User: The target is the C2 tensin-type domain of mouse Tensin-2: SSPLFLHYVFVPVLPAFEPNTGFQPFLKIYQSMQLVYTSGVYRIAGPGPQQLCISLEPALLLKGDVMVTCYHKGGQGTDRTLVFRVQFHTCTIHGSRLTFPKDQLDEAWADERFPFQASVEFVFSSS

The starting design is a 71-residue minibinder: MSVLDLLGPSDVIVDVQETEGGYLLIVRNLASGTVKILVISVEEFRRLSPEEFARRLAEAQRRAREEAARR

The predicted pose of the binder on its target:
């Protein structure tokens, strides 16, 4: 039940979400149903990169129920597509790393644009 | 923890791009050829040692030139 610092989030680059203009992911992180972090929108052109490694500075202190969502920002306005969603409780984390393969990610598990061998990973340190 | 801690022994920074959410460091692994992107916030970017960042960027450019010459 001790809080954990979240330092890195590793997300696959998914060019199939936007084949012509590039993948534009952003994250929202909730603790106990309250938004505690939102990233800006990243613009990733081309198909070359395989992984997006997001450093949270300062590290995000989390305790209890956590939900992490990743969206792709579409055209103009409020368009967005859910890329994945995952939930976990910090008490279940027994090391520094937590990895979710595709089949454990809401939305992504059935999405052919998300490669079957890709995963989402979180890196923590103790408080 | 620094974003630089994510760089392994064969990783070199080949480009830096500004984005809405901060900065993107484009990293190529010279052993595997894979490319990853390190995202840092504006605040973290401002706190990096300018000397260390410049050194890593120069190293990445040098390695890219060497890789191109080998082809």
């Amino acid at each position: 039940s001790s809080p954990l610092f979240l330092h890195y989030v590793f997300v696959p680059v998914l060019p199939a979400f936007e084949p012509n203009t590039g993948f534009q992911p952003f994250l929202k992180i909730y603790q106990s149903m309250q938004l505690v972090y939102t990233s800006g929108v990243y613009r990733i052109a081309g198909p070359g990169p395989q992984q997006l490694c997001i450093s949270l500075e300062p590290a995000l202190l989390l305790k209890g129920d956590v939900m992490v969502t990743c969206y792709h920002k579409g055209g103009q306005g409020t368009d967005r597509t859910l890329v994945f969603r995952v939930q976990f409780h910090t008490c279940t984390i027994h090391g520094s790393r937590l990895t979710f393969p595709k089949d454990q990610l809401d939305e992504a598990w059935a999405d052919e644009r998300f490669p079957f061998q890709a995963s989402v990973e979180f890196v923590f340190s103790s408080s | 923890m620094s974003v630089l801690d994510l760089l392994g022994p064969s990783d070199v920074i080949v480009d830096v791009q500004e984005t809405e959410g901060g900065y993107l460091l484009i990293v190529r692994n010279l052993a595997s050829g894979t490319v990853k992107i390190l995202v840092i916030s504006v605040e973290e970017f401002r706190r990096l040692s300018p000397e260390e960042f410049a050194r890593r960027l120069a190293e990445a450019q040098r390695r890219a030139r060497e890789e191109a010459a080998r082809r």

Where do they meet?

Model: The binder's third strand pairs, backbone to backbone, with the target strand running from Gln50 to Ser55. Binder Ile37 and Val39 rest against a largely hydrophobic patch that includes target Tyr42, Ile44, Leu52 and Ile54, while the binder's N-terminal loop covers target His7, Tyr8 and Phe10. All structures and outcomes here are computed, and none has been checked by experiment.

User: What does Glu20Ile + Thr34Ser + Ile40Met do to the binder?

Model: Predicted binding stays about level, so the start remains the running best. Position 20 gives up its salt bridge to target Arg43, Ser34 only grazes target Gln50, and position 40 has no lasting contact either way. The salt bridge seems dispensable.

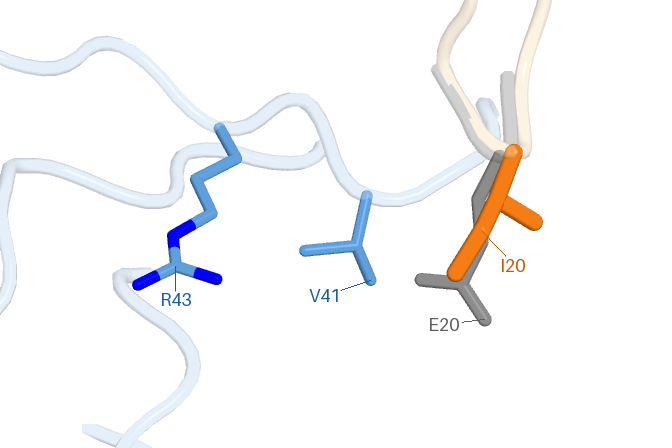
Glu20Ile, with the old side chain gray, the new one orange, and target Val41 and Arg43 blue. The close-ups each come from a single predicted structure, whose polar contacts are dashed; the text goes by what most predictions agree on, which may be fewer bonds.

User: And Thr19Leu + Ile37Thr?

Model: That is a large predicted loss, and the binder can no longer be placed reliably. Thr19 hydrogen-bonds to the backbone of target Val41 and Arg43, which a leucine side chain cannot do. Ile37 lies against target Ile44, Pro49 and Leu52, where threonine offers less hydrophobic surface. Either swap could be responsible.

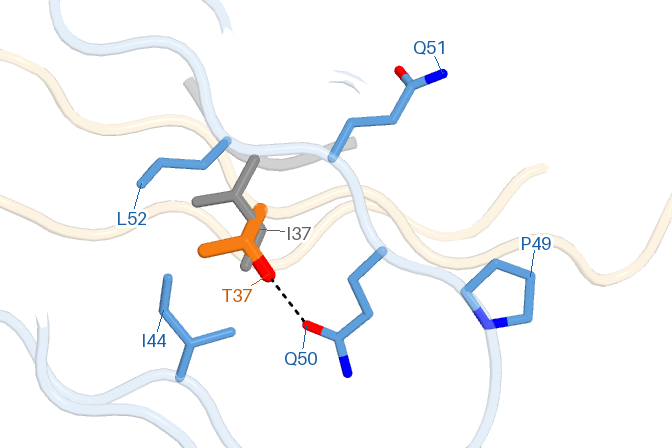
Ile37Thr with target Ile44, Pro49 and Leu52.

User: How about Met1Tyr + Ile37Asn + Val39Leu?

Model: This variant is less likely to bind, by the model. Its placement is too uncertain to read new contacts. Polar asparagine probably suits the hydrophobic patch poorly, but replacing Met1 beside target His7 and Tyr8, or Val39 beside target Tyr42 and Ile54, may also matter.

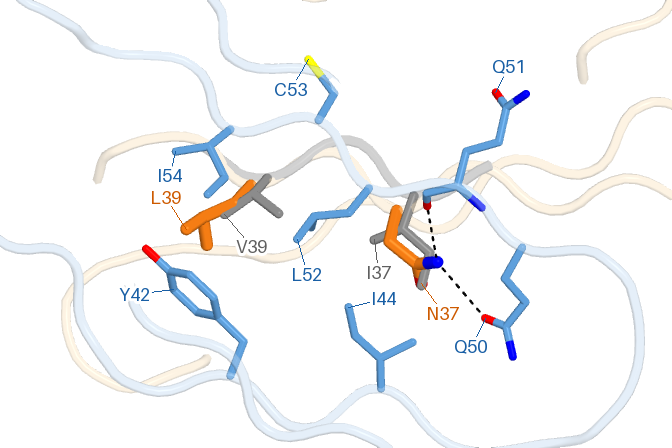
Ile37Asn + Val39Leu with target Tyr42, Ile44, Leu52 and Ile54.

User: What happens with Val3Ala + Val35Arg?

Model: The modelled interaction gets stronger, making this the running best. Position 3 trades packing against target Ser55 for a backbone hydrogen bond to it. Arg35 keeps valine's contact with target Pro49 and backbone pairing with Gln50, and its longer side chain also reaches Gly48.

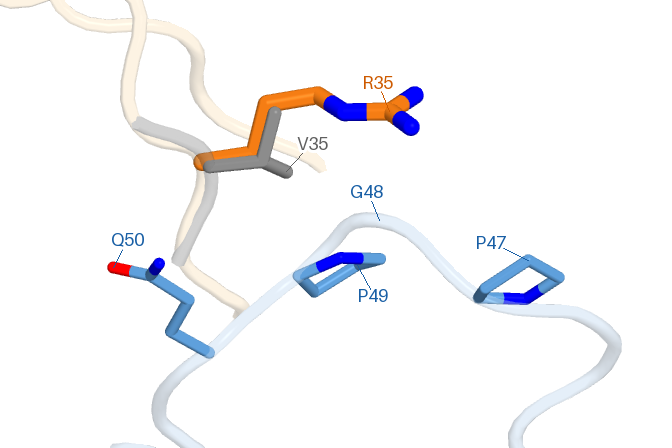
Val35Arg with target Pro47, Gly48, Pro49 and Gln50.

User: And Arg35Val, leaving Ala3 in place?

Model: Reverting is expected to hurt, so Arg35 stays. Valine touches target Gln50 but loses the backbone pairing and the contacts with Gly48 and Pro49. Binder Ile37 also leaves Pro49, although binder Ser41 gains a hydrogen bond to target Glu57. This isolates a contribution from arginine, plausibly through its reach along the target loop.

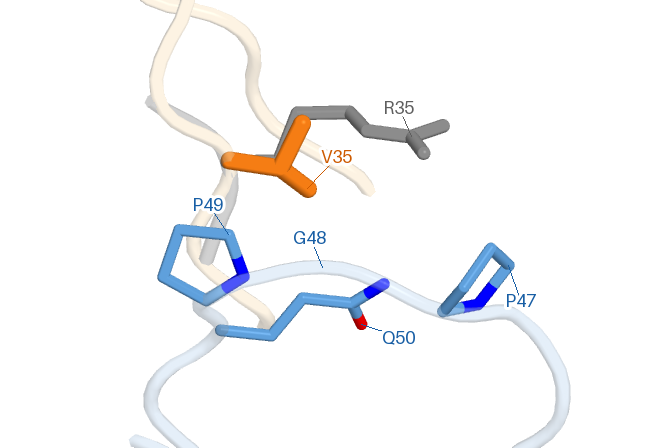
Arg35Val with target Pro47, Gly48, Pro49 and Gln50.

User: What about Arg56Glu?

Model: The prediction is essentially unchanged, and the swap is not kept. Position 56, on the binder's second helix, holds no stable contact with either charge. Small gains and losses elsewhere appear to balance.

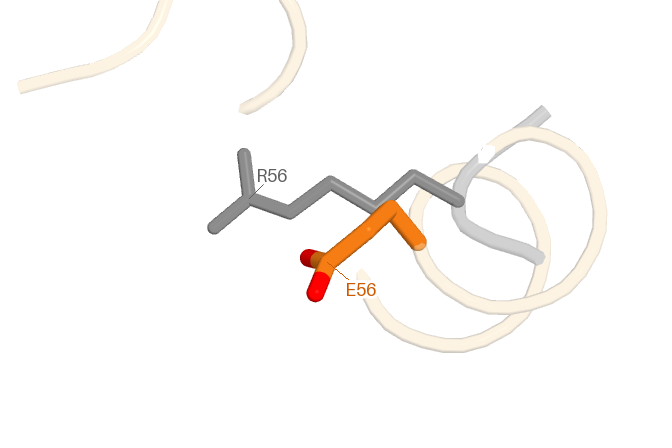
Arg56Glu, with no target residue near enough to draw.

User: How does Gly8Glu + Thr19Ser + Thr34Ile fare?

Model: It brings a predicted gain, and all three swaps join the running best. The contacts do not explain why. Binder position 8 stays off the interface, position 34 still just brushes target Gln50, and Ser19 loses threonine's hydrogen bond to target Val41 while only skimming Tyr42.

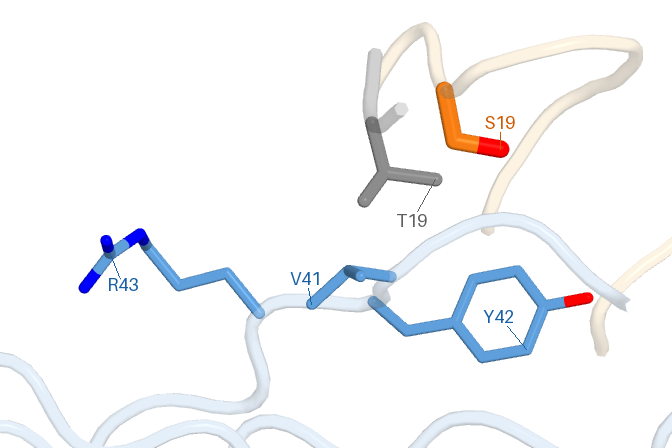
Thr19Ser with target Val41, Tyr42 and Arg43.

User: And Val39Thr + Ser41Tyr?

Model: The modelled interaction gets weaker. Where binder Ser41 hardly reaches target Glu57, tyrosine lies against Leu56 and Glu57 and hydrogen-bonds to target Tyr37. Thr39 adds a hydrogen bond to the backbone of target Ser55 but loses Leu52. A hydroxyl in the hydrophobic patch may cost more than the new contacts return.

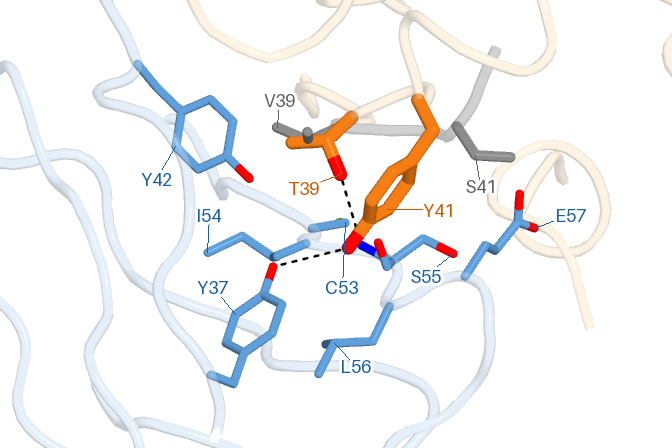
Val39Thr + Ser41Tyr with target Tyr37, Tyr42, Ile54, Ser55 and Glu57.

User: What does Val27Ala do?

Model: By the model, it makes binding more likely, and it enters the running best. Neither residue at this second-strand position has a lasting target contact, so the effect is presumably indirect, perhaps through how the binder's own sheet packs.

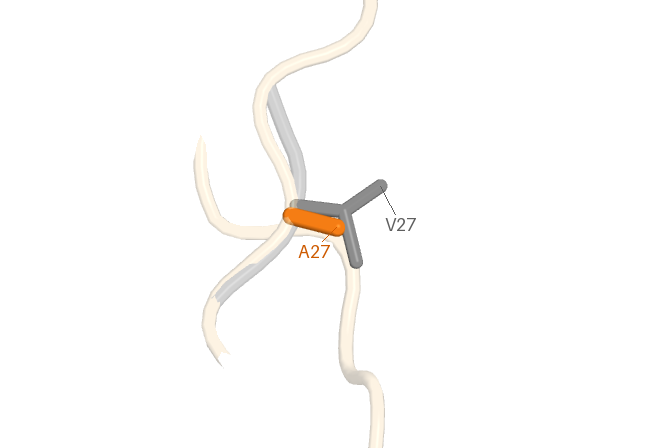
Val27Ala, with no target residue near enough to draw.

User: How about Met1His + Ile34Val?

Model: The pair gives a predicted loss. His1 keeps methionine's contact with target His7 but misses Val123, whereas Val34 touches target Pro49 and Gln51 just as Ile34 now does. That points toward methionine's flexible, nonpolar reach, without isolating it.

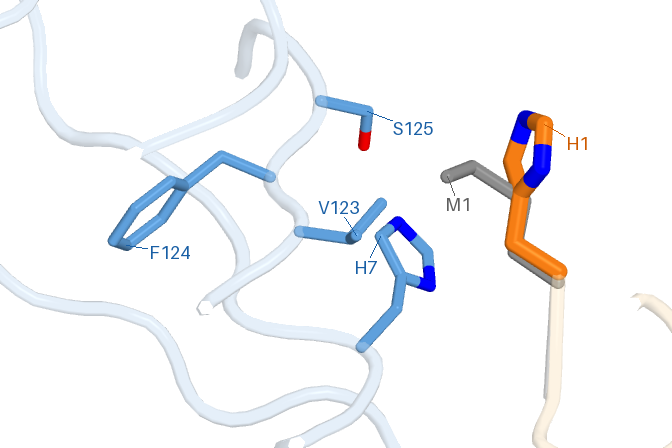
Met1His with target His7, Val123, Phe124 and Ser125.

User: And Leu6Gly?

Model: This is expected to hurt badly. Leu6 nestles against target Tyr8, Phe10 and Cys53, and with glycine no dependable bound arrangement emerges. Removing the side chain probably both uncovers that aromatic surface and loosens the binder's loop.

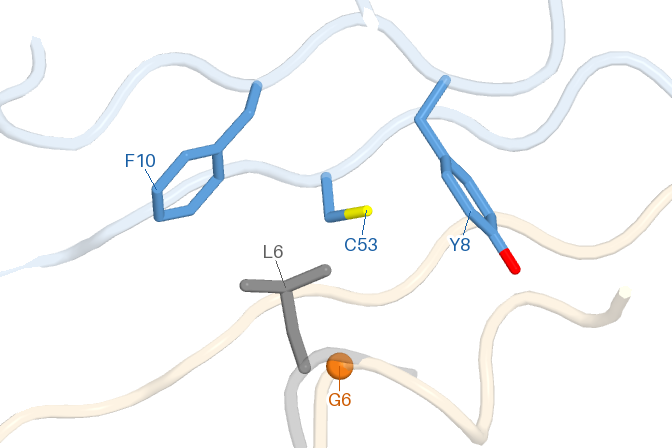
Leu6Gly with target Tyr8, Phe10 and Cys53.

User: What about Met1Tyr + Ser2Ile + Leu6Pro?

Model: The variant is far less likely to bind, by the model, and its position on the target is uncertain. Proline removes the same leucine and constrains the backbone, which could suffice. However, the swaps also replace Met1, against target His7 and Val123, and Ser2, which lightly touches target Tyr8 and Ser55.

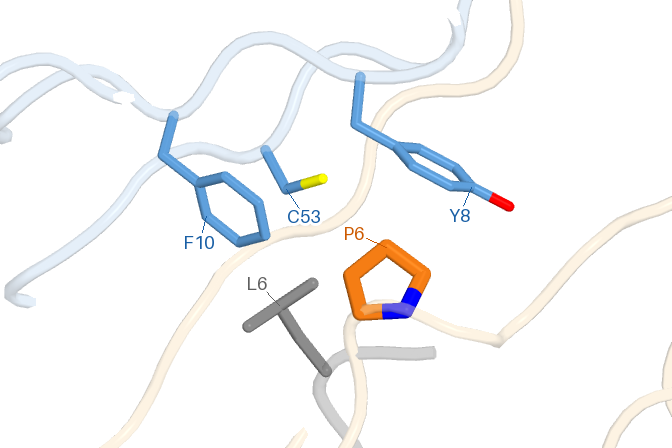
Leu6Pro with target Tyr8, Phe10 and Cys53.

User: What comes of Leu6Asp + Val39Ile?

Model: A predicted loss. Asp6 keeps leucine's neighbours, adding a hydrogen bond to target Tyr8 and a salt bridge to target Arg97. Ile39 preserves the strand pairing and adds target Leu52. Yet binder Met1, Leu24 and Ile34 lose their respective contacts with target Val123, Tyr42 and Pro49. Charge on the aromatic surface or extra bulk at 39 may shift the binder.

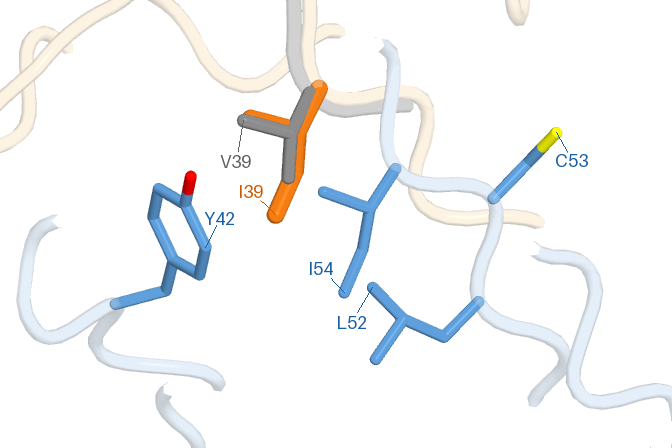
Val39Ile with target Tyr42, Leu52, Cys53 and Ile54.

User: And Arg35Gln + Ile40Asn?

Model: The modelled interaction gets much weaker, leaving no trustworthy placement. In the running best, Arg35 pairs with the backbone of target Pro49 and Gln51 and hydrogen-bonds to Gln50 and the Ala45 backbone. Glutamine may be too short to do all this. Ile40 only grazes target Ser55, but asparagine there could destabilize the binder's pairing strand.

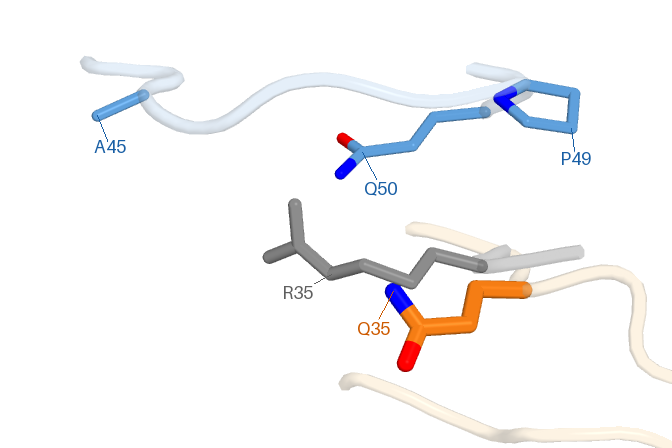
Arg35Gln with target Ala45, Pro49 and Gln50.

User: How does Ile37Phe fare?

Model: It makes little predicted difference, so Ile37 stays. Phenylalanine retains the strand pairing and the contacts with target Ile44 and Leu52, and adds Gln50, while binder Arg35 loses its hydrogen bond to that glutamine. The site seems to accept a larger hydrophobic group without rewarding it.

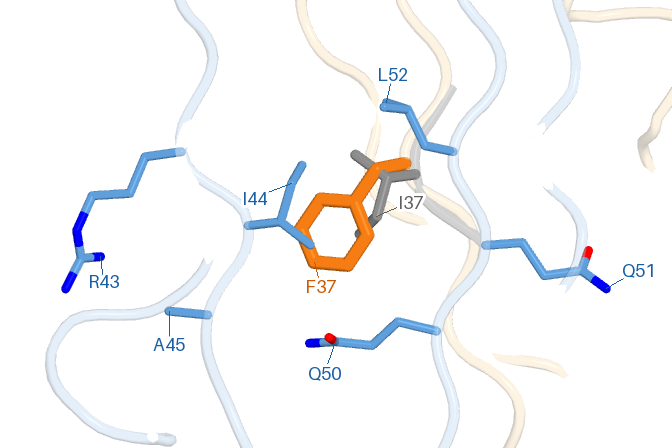
Ile37Phe with target Ile44, Gln50, Gln51 and Leu52.

User: Which design is best overall?

Model: The one carrying Val3Ala + Gly8Glu + Thr19Ser + Val27Ala + Thr34Ile + Val35Arg. Its interface is confidently predicted, and by the model it is far more likely to bind than the start: MSALDLLEPSDVIVDVQESEGGYLLIARNLASGIRKILVISVEEFRRLSPEEFARRLAEAQRRAREEAARR

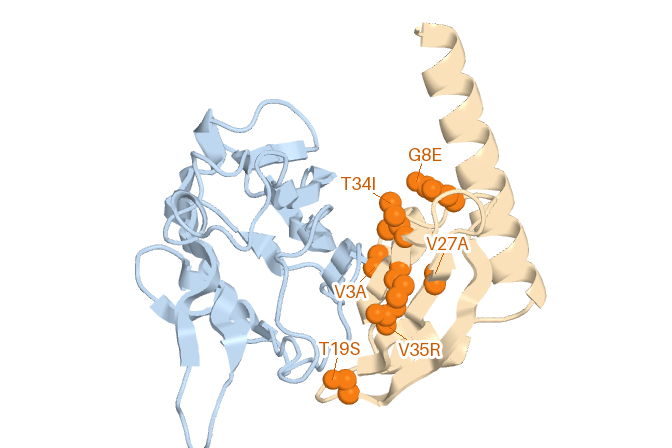
The final complex, with the target pale blue, the binder pale orange, and side chains that differ from the start as orange spheres.

User: So what does this target want from a binder?

Model: The predictions favor a strand paired along target Pro49 to Ser55. On that strand they prefer arginine at binder position 35, reaching the loop around target Ala45; isoleucine or phenylalanine at 37, against target Ile44 and Leu52; and valine at 39, against target Tyr42 and Ile54. In the binder's N-terminal loop they favor Leu6 over target Tyr8 and Phe10 and, more tentatively, Met1 beside target His7 and Val123.

The clearest things to avoid are glycine at 6 and valine at 35, each a predicted loss by itself. Proline or aspartate at 6, small polar residues at 37 and replacements for Val39 also look unfavorable, though they appear only alongside other swaps. Extra hydrogen bonds or salt bridges do not ensure a predicted gain when hydrophobic packing is lost in exchange.